Target, an adhesin from Bacillales: MQITGQAKQQLEELFKQNHASGVRVAFAGMGCCSPKIGLSLDEPEEDDVIDVVNGIRVAIENRVVPQTVQVTLDYQTTPTESGFVLRGSSSCC

Starting antibody Fv, with heavy (HC) and light (LC) chains each numbered sequentially: VH: QVQLVQSGAEVKKPGASVKVSCKAFGYTFTVYGMHWVRQAPGQGLEWVGWIRPYNGDTNYAQKFQGRVTMTRDTSISTAYMELSRLRSDDTAVYYCARGSLSGLRLDIWGQGTMVTVSS VL: DIQMTQSPSSVSASVGDRVTIACRASESVEKYLNWYQQRPGKAPQLLIYAASKLESGVPSRFSGSGSGTDFTLTINSLQPEDFATYYCQQLYGEQLTFGGGTKLEIK

Backbone model:
Amino acid sequence: MQITGQAKQQLEELFKQNHASGVRVAFAGMGCCSPKIGLSLDEPEEDDVIDVVNGIRVAIENRVVPQTVQVTLDYQTTPTESGFVLRGSSSCC
Amino acid sequence: QVQLVQSGAEVKKPGASVKVSCKAFGYTFTVYGMHWVRQAPGQGLEWVGWIRPYNGDTNYAQKFQGRVTMTRDTSISTAYMELSRLRSDDTAVYYCARGSLSGLRLDIWGQGTMVTVSS
Amino acid sequence: DIQMTQSPSSVSASVGDRVTIACRASESVEKYLNWYQQRPGKAPQLLIYAASKLESGVPSRFSGSGSGTDFTLTINSLQPEDFATYYCQQLYGEQLTFGGGTKLEIK
Repeated sequence: MQITGQAKQQLEELFKQNHASGVRVAFAGMGCCSPKIGLSLDEPEEDDVIDVVNGIRVAIENRVVPQTVQVTLDYQTTPTESGFVLRGSSSCC
Repeated sequence: QVQLVQSGAEVKKPGASVKVSCKAFGYTFTVYGMHWVRQAPGQGLEWVGWIRPYNGDTNYAQKFQGRVTMTRDTSISTAYMELSRLRSDDTAVYYCARGSLSGLRLDIWGQGTMVTVSS
Repeated sequence: DIQMTQSPSSVSASVGDRVTIACRASESVEKYLNWYQQRPGKAPQLLIYAASKLESGVPSRFSGSGSGTDFTLTINSLQPEDFATYYCQQLYGEQLTFGGGTKLEIK
């Protein structure tokens, strides 16, 4: 899993607003073909895989580790939209 | 202070459309999902659907597929739900609710908007 | 869709009582079940997420348990403000669904 510089900057803003120290990546319900992954500011859980990615502490729920291998967390700004983007996650069948 | 403020009550005739707004305050609107949940008088909660404000992606409950449209305007931090071909059984309070960053909690709720459909 | 069944539909209890409310899913939702409280004339409020975790600011007299298909909300030592309707909700499937609600009334 990778985190872009723009995503890092926005995560640091969220950490200030929510008094958090890192991000957790976890199961976020079933998609039509595979599990979805979601972000939270929750503290790591006992069995999480802990990493530091671009200076950000990332806790990955063990069950979704395979879904995160090729994923990049980006923050995209366009003239009409801005927000976090998980690039390289599975699309629905 | 994080809050969601919805548009006022609506009275509509059968066959018309209604568009309810939900303005977000105190947080970054594009980071969190927005759900719509309705409650008919004296009845339980019913999920209508969800929009991702970042890109406008939606997922609608099957019951509403083809009659509901969810949109947003990120420049004013506002989500919208439009329900068309209204029937009397669409009379309900319509809530917006913020999905947590994980998507697994509806943690902040608007005050609700009463939509009354009567002839 | 995953059907959520709550029981009982209503319960009468006194201040200080312990009350349990059940929620059953038609198929496994693992731990992806939330509980909400709705006071009369108010919007719902999140109480419990992930079956057993208290939302920030929720009194410790509320607790949740269960996984898979069978879940319980417990309220220890009822207070006057706890007389409300309680809903479970699953967030495992793509189609989110609520239980029918349990109305908790003062005896």

All structures and binding outcomes here are computed predictions, not measurements.

## Round 1

Is HC Leu101 to Ile, with LC Tyr32 to Trp, expected to be affinity-enhancing or affinity-reducing?

Result: Expected to be reducing. These positions lie in CDR-H3 and CDR-L1, but neither design can be placed reliably on the target, so contacts offer no explanation. The starting design remains the parent sequence.

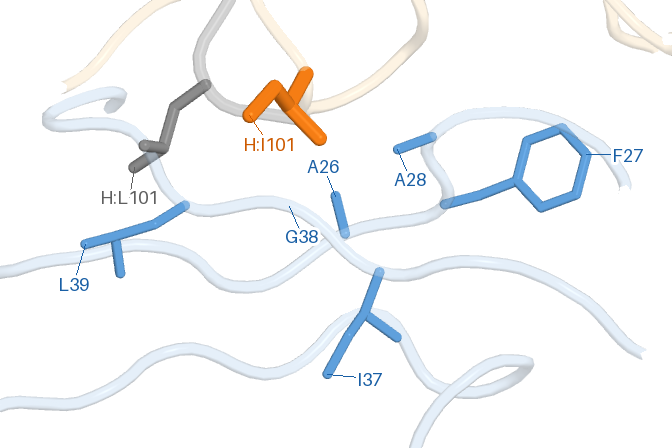
HC Leu101 (gray) to Ile (orange) near target Phe27, Ala28 and Leu39 (blue), with the old binder laid onto the new pose. These views use one predicted model apiece and draw its polar contacts as dashes; the text follows the consensus of the predictions, so the two can differ.

## Round 2

Does HC Tyr54 to Gly leave the antibody binding better or worse than the parent sequence?

Result: Far better, by prediction. A defined pose emerges, with this CDR-H2 residue hydrogen-bonding backbone to backbone with target Ser82. Removing the ring probably lets the main chains approach. The replacement is carried forward.

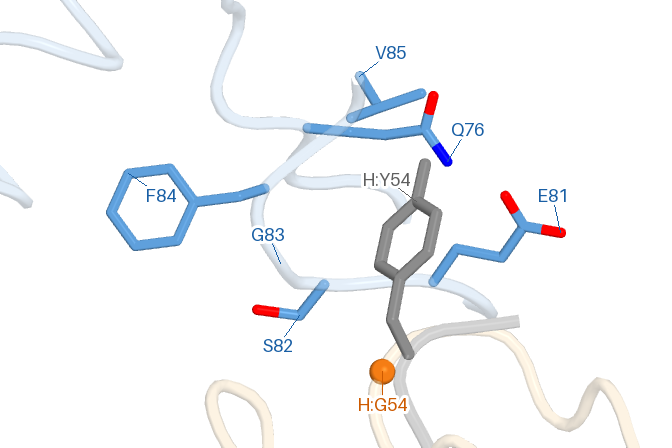
HC Tyr54 to Gly near target Glu81, Ser82 and Gly83.

## Round 3

Should HC Leu104 to Trp, with LC Glu94 to Phe, be considered a gain-of-binding variant?

Result: No, predicted binding falls sharply. In the parent sequence, HC Leu104 rests against target Ala28, while LC Glu94 in CDR-L3 meets target Gly31 and hydrogen-bonds to the Cys32 backbone. The variant has no dependable pose, perhaps because one or both rings do not fit, and is dropped.

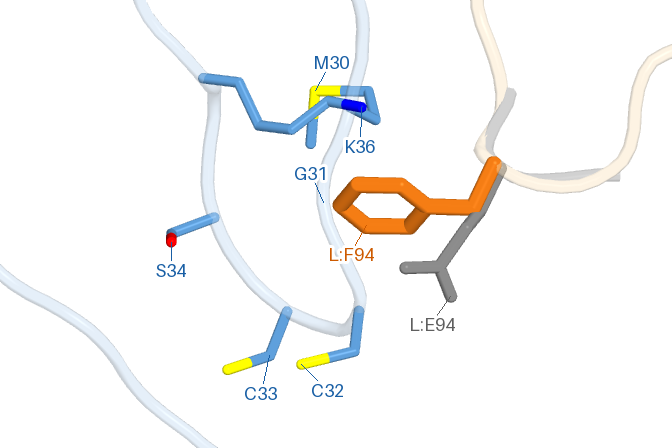
LC Glu94 to Phe near target Gly31 and Cys32, with the variant laid onto the earlier pose.

## Round 4

How does HC Arg105 to Gly, with LC Lys31 to Val, affect recognition of the target?

Result: Modelled recognition suffers greatly. The arginine forms a salt bridge with target Asp42, and the lysine grazes target Glu45. Removing both positive charges may spoil the match to these acids, though the variant's placement is too uncertain to tell. Neither replacement stays.

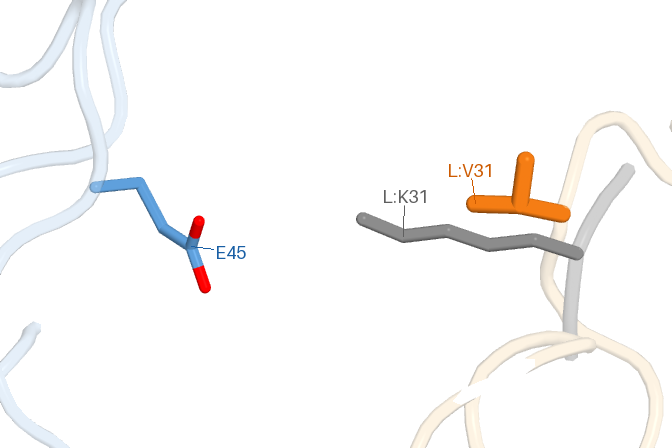
LC Lys31 to Val near target Glu45.

## Round 5

Does the HC Leu101 to Phe variant enhance binding?

Result: No, it greatly reduces predicted binding. Leucine nestles against target Leu39, Ser40 and Leu41, whereas phenylalanine yields no trustworthy pose. Both are hydrophobic, so size or shape probably matters here. Leucine stays.

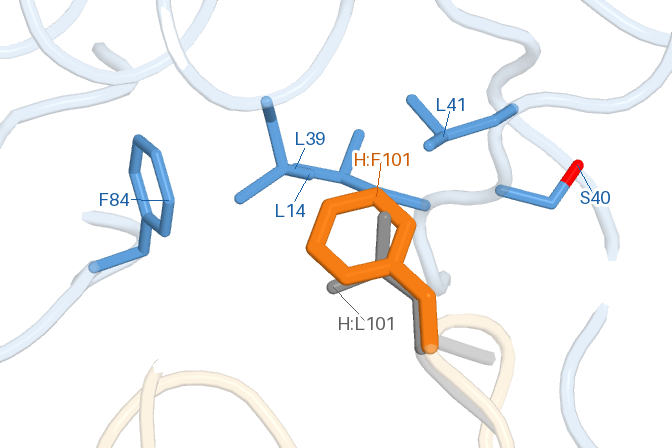
HC Leu101 to Phe near target Leu39, Ser40 and Leu41.

## Round 6

HC Ser102 to Ile would impair recognition. True?

Result: True, severe impairment is predicted. This CDR-H3 serine shares a backbone hydrogen bond with target Leu39, a strand residue. With isoleucine no clear pose emerges, suggesting that its branched, nonpolar side chain disturbs the pairing. The parent sequence stands.

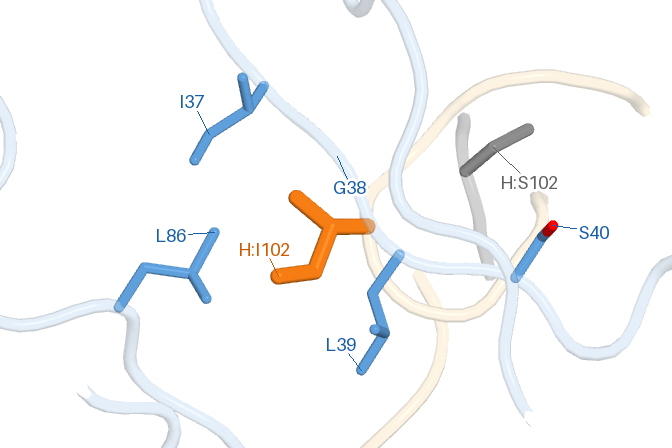
HC Ser102 to Ile near target Gly38, Leu39 and Ser40.

## Round 7

Is HC Thr28 to Met, with LC Lys31 to His, expected to enhance or reduce affinity?

Result: Expected to reduce it greatly. In CDR-H1, threonine only brushes target Gln17, while methionine lies against both Leu14 and Gln17. Histidine loses lysine's faint contact with target Glu45. Elsewhere, LC Tyr32 gains a hydrogen bond to target Arg63, and LC Glu94 loses its bond to target Cys32. These mixed changes do not explain so large a drop. The pair is discarded.

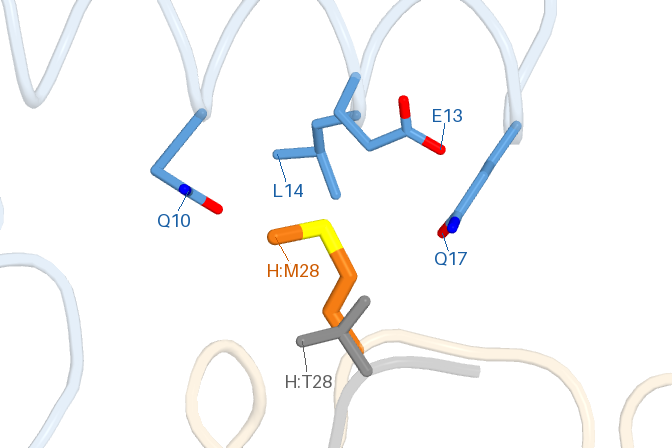
HC Thr28 to Met near target Leu14 and Gln17.

## Round 8

Tell me whether HC Val31 to Phe, with HC Ser102 to Asp, leaves binding better or worse.

Result: Better, as modelled. Valine touches target Leu14 and Phe84; the larger ring also reaches Gln10 and Tyr75. Its CDR-H1 neighbours HC Thr28, Thr30 and Tyr32 gain hydrogen bonds to target Gln17, Tyr75 and Asn18, respectively.

Aspartate keeps the backbone bond to target Leu39 and adds contact with Ser40, although it sits near the like-charged Asp42. A better-seated CDR-H1 may outweigh that repulsion, but neither replacement is tested alone. Both are carried forward.

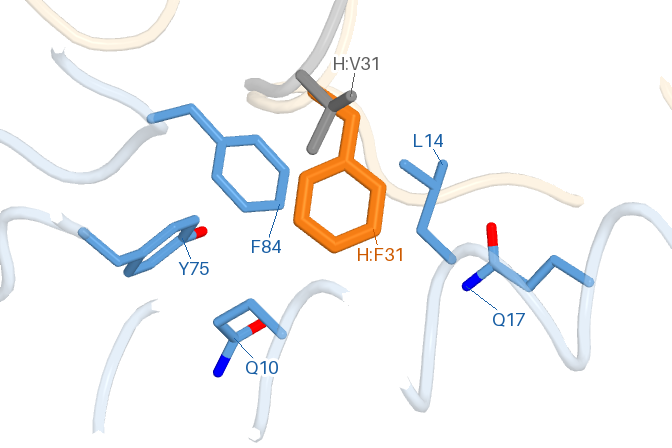
HC Val31 to Phe near target Gln10, Leu14, Tyr75 and Phe84.

## Round 9

Should LC Leu91 to Ser, with LC Leu96 to Ala, count as a gain-of-binding variant?

Result: Yes, it is predicted to gain binding. Before and after, LC position 91 only skims target Gly29, and LC position 96 makes no lasting target contact. However, HC Leu101 now reaches target Leu14, so trimming CDR-L3 may help indirectly by letting neighbouring loops settle. Both replacements join the parent sequence.

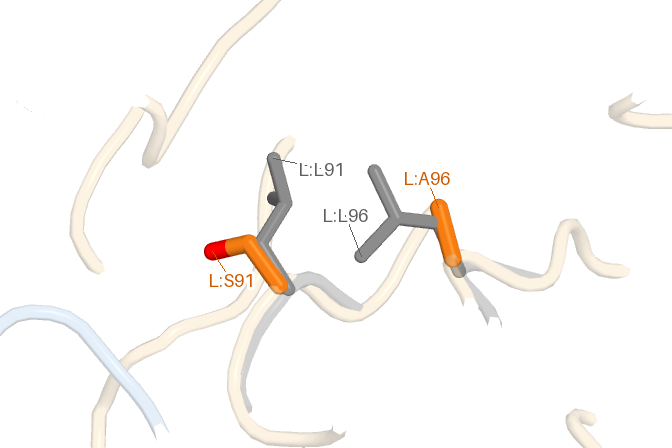
LC Leu91 to Ser and LC Leu96 to Ala, with no target residue close enough to draw.

## Round 10

Can you help me understand what HC Gly54 to Tyr does to recognition?

Result: Predicted recognition suffers badly. Tyrosine lies against target Ser82, Gly83 and Val85 but forfeits glycine's backbone bond to Ser82. HC Thr30 switches its hydrogen bond from target Tyr75 to the Ser82 backbone, HC Phe31 loses target Gln10, and HC Tyr32 loses its bond to target Asn18. The ring seems to unseat CDR-H1, and glycine stays.

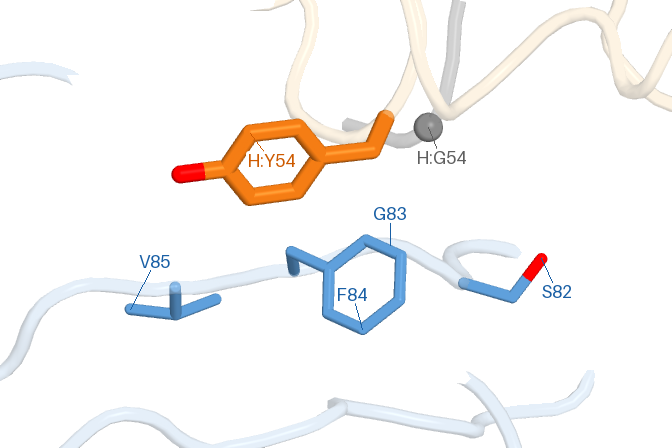
HC Gly54 to Tyr near target Ser82, Gly83 and Val85.

## Round 11

Does HC Asp102 to Leu, with LC Tyr92 to His, enhance binding?

Result: No, computed binding is much reduced. Leucine keeps the backbone bond to target Leu39 and trades contact with Ser40 for Gly38, Leu39 and Leu86. Histidine retains tyrosine's contact with target Phe27 and backbone bond to Met30, but no longer nestles against Met30.

LC gains contacts with target Glu61 and Glu45, while HC loses hydrogen bonds to target Gln17 and Asn18 and contact with Glu81. The losses may dominate. Neither replacement is kept.

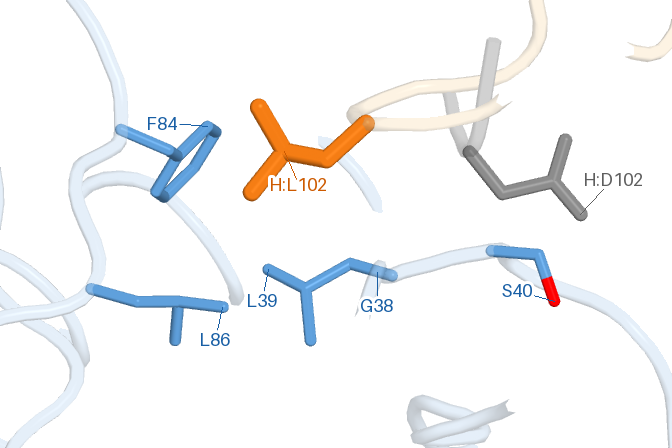
HC Asp102 to Leu near target Gly38, Leu39 and Leu86.

## Round 12

HC Thr28 to Gln, with HC Leu101 to His, would impair recognition. True?

Result: True, impairment is predicted. Glutamine touches target Leu14 but lacks threonine's hydrogen bond to Gln17. Histidine meets target Gly38 and bonds backbone to backbone with Leu39, giving up leucine's contacts with Leu14, Ser40 and Leu41. The pose shifts, drawing HC Phe31 away from target Gln10 and Tyr75. Histidine may suit this largely nonpolar patch poorly, though either replacement could be responsible. The parent sequence stands.

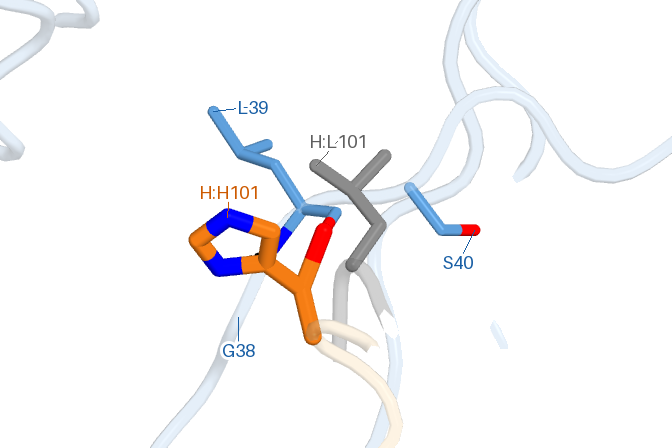
HC Leu101 to His near target Gly38, Leu39 and Ser40, with the old binder laid onto the new pose.

## Round 13

Is HC Arg105 to Lys expected to be affinity-enhancing or affinity-reducing?

Result: Expected to be neither. Lysine loses arginine's salt bridge to target Asp42 and finds no stable partner, but HC Asp102 also stops crowding that acid. The lost attraction and relieved repulsion may roughly cancel. Arginine stays.

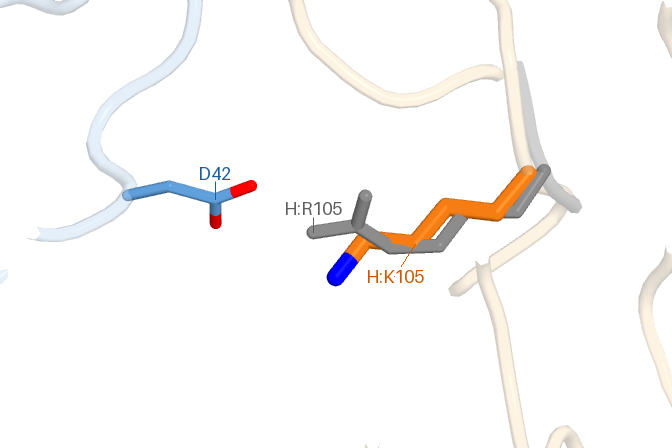
HC Arg105 to Lys near target Asp42.

## Round 14

Does HC Gly54 to Tyr, with LC Ala96 to Leu, leave binding better or worse?

Result: Far worse, by prediction. Tyrosine again trades the backbone bond to target Ser82 for surface contact, and CDR-H1 loses the same links to target Gln10, Asn18 and Tyr75. Neither residue at LC position 96 steadily engages the target. Round 10 suggests that tyrosine alone could account for the drop. Both replacements are discarded.

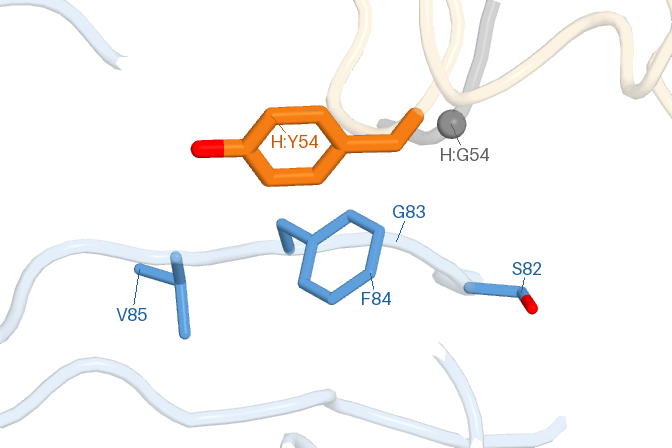
HC Gly54 to Tyr near target Ser82 and Gly83.

## Round 15

Should HC Gly54 to Leu, with LC Glu30 to Tyr, be considered a gain-of-binding variant?

Result: No, a large loss is predicted. Leucine adds bulk where glycine pairs with target Ser82, and tyrosine removes the charge behind CDR-L1's salt bridge to target Arg63. Either might explain why no reliable pose remains. The parent sequence is retained.

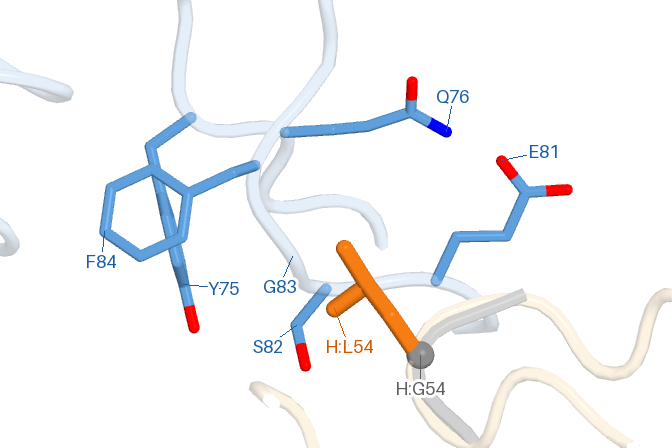
HC Gly54 to Leu near target Glu81, Ser82 and Gly83, with the variant laid onto the earlier pose.

## Round 16

What effect does HC Phe31 to Leu, with LC Lys31 to Ser, have on recognition?

Result: Modelled recognition suffers greatly. Leucine still touches target Leu14, Tyr75 and Phe84 but misses Gln10, and the CDR-H1 hydrogen bonds gained in round 8 disappear. Serine loses the salt bridge that LC Lys31 now makes with target Glu45. Both losses plausibly contribute, and neither replacement is kept.

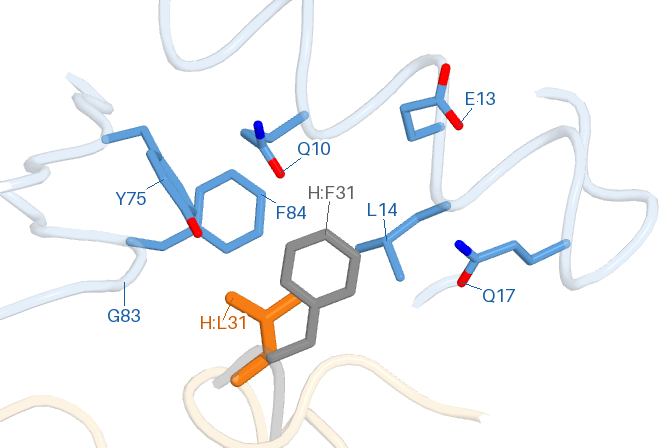
HC Phe31 to Leu near target Gln10, Leu14, Tyr75 and Phe84.

## What this target wants

The best design carries HC Val31 to Phe, Tyr54 to Gly and Ser102 to Asp, plus LC Leu91 to Ser and Leu96 to Ala. It has a confidently modelled interface and is predicted to bind far better than the start.

Final sequence: VH: QVQLVQSGAEVKKPGASVKVSCKAFGYTFTFYGMHWVRQAPGQGLEWVGWIRPGNGDTNYAQKFQGRVTMTRDTSISTAYMELSRLRSDDTAVYYCARGSLDGLRLDIWGQGTMVTVSS VL: DIQMTQSPSSVSASVGDRVTIACRASESVEKYLNWYQQRPGKAPQLLIYAASKLESGVPSRFSGSGSGTDFTLTINSLQPEDFATYYCQQSYGEQATFGGGTKLEIK

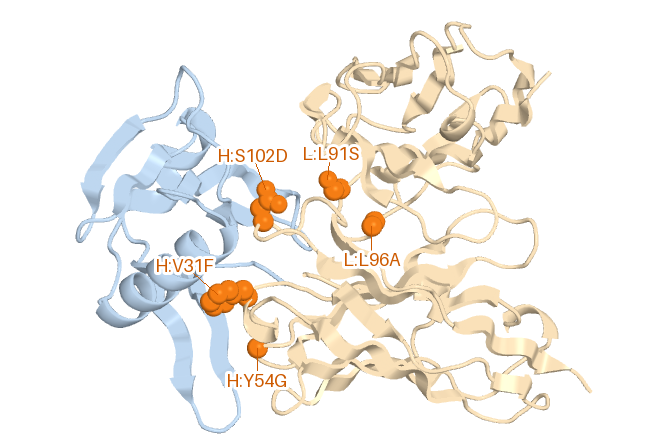
The final complex, with the target pale blue, the binder pale orange and side chains that differ from the start as orange spheres.

The predictions most clearly favor glycine at HC 54, for backbone pairing with target Ser82, and leucine at HC 101, against target Leu14, Leu39 and Leu41. Evidence mostly from paired replacements supports an aromatic ring at HC 31, flanked by hydrogen-bonding neighbours, a small polar or acidic residue at HC 102, and small side chains at LC 91 and 96.

Around this core, the favored design sets HC Leu104, LC Tyr92 and LC Glu94 along the target stretch from Phe27 to Cys32. It pairs LC Glu30 with target Arg63, LC Lys31 and Lys53 with target Glu45, and HC Arg105 with target Asp42, although lysine at HC 105 fares about equally.

The predictions disfavor bulk at HC 54, rings at HC 101 and branched hydrophobic residues at HC 102. Less certainly, they also disfavor removing the complementary charges, or adding local contact at the expense of the CDR-H1 hydrogen bonds.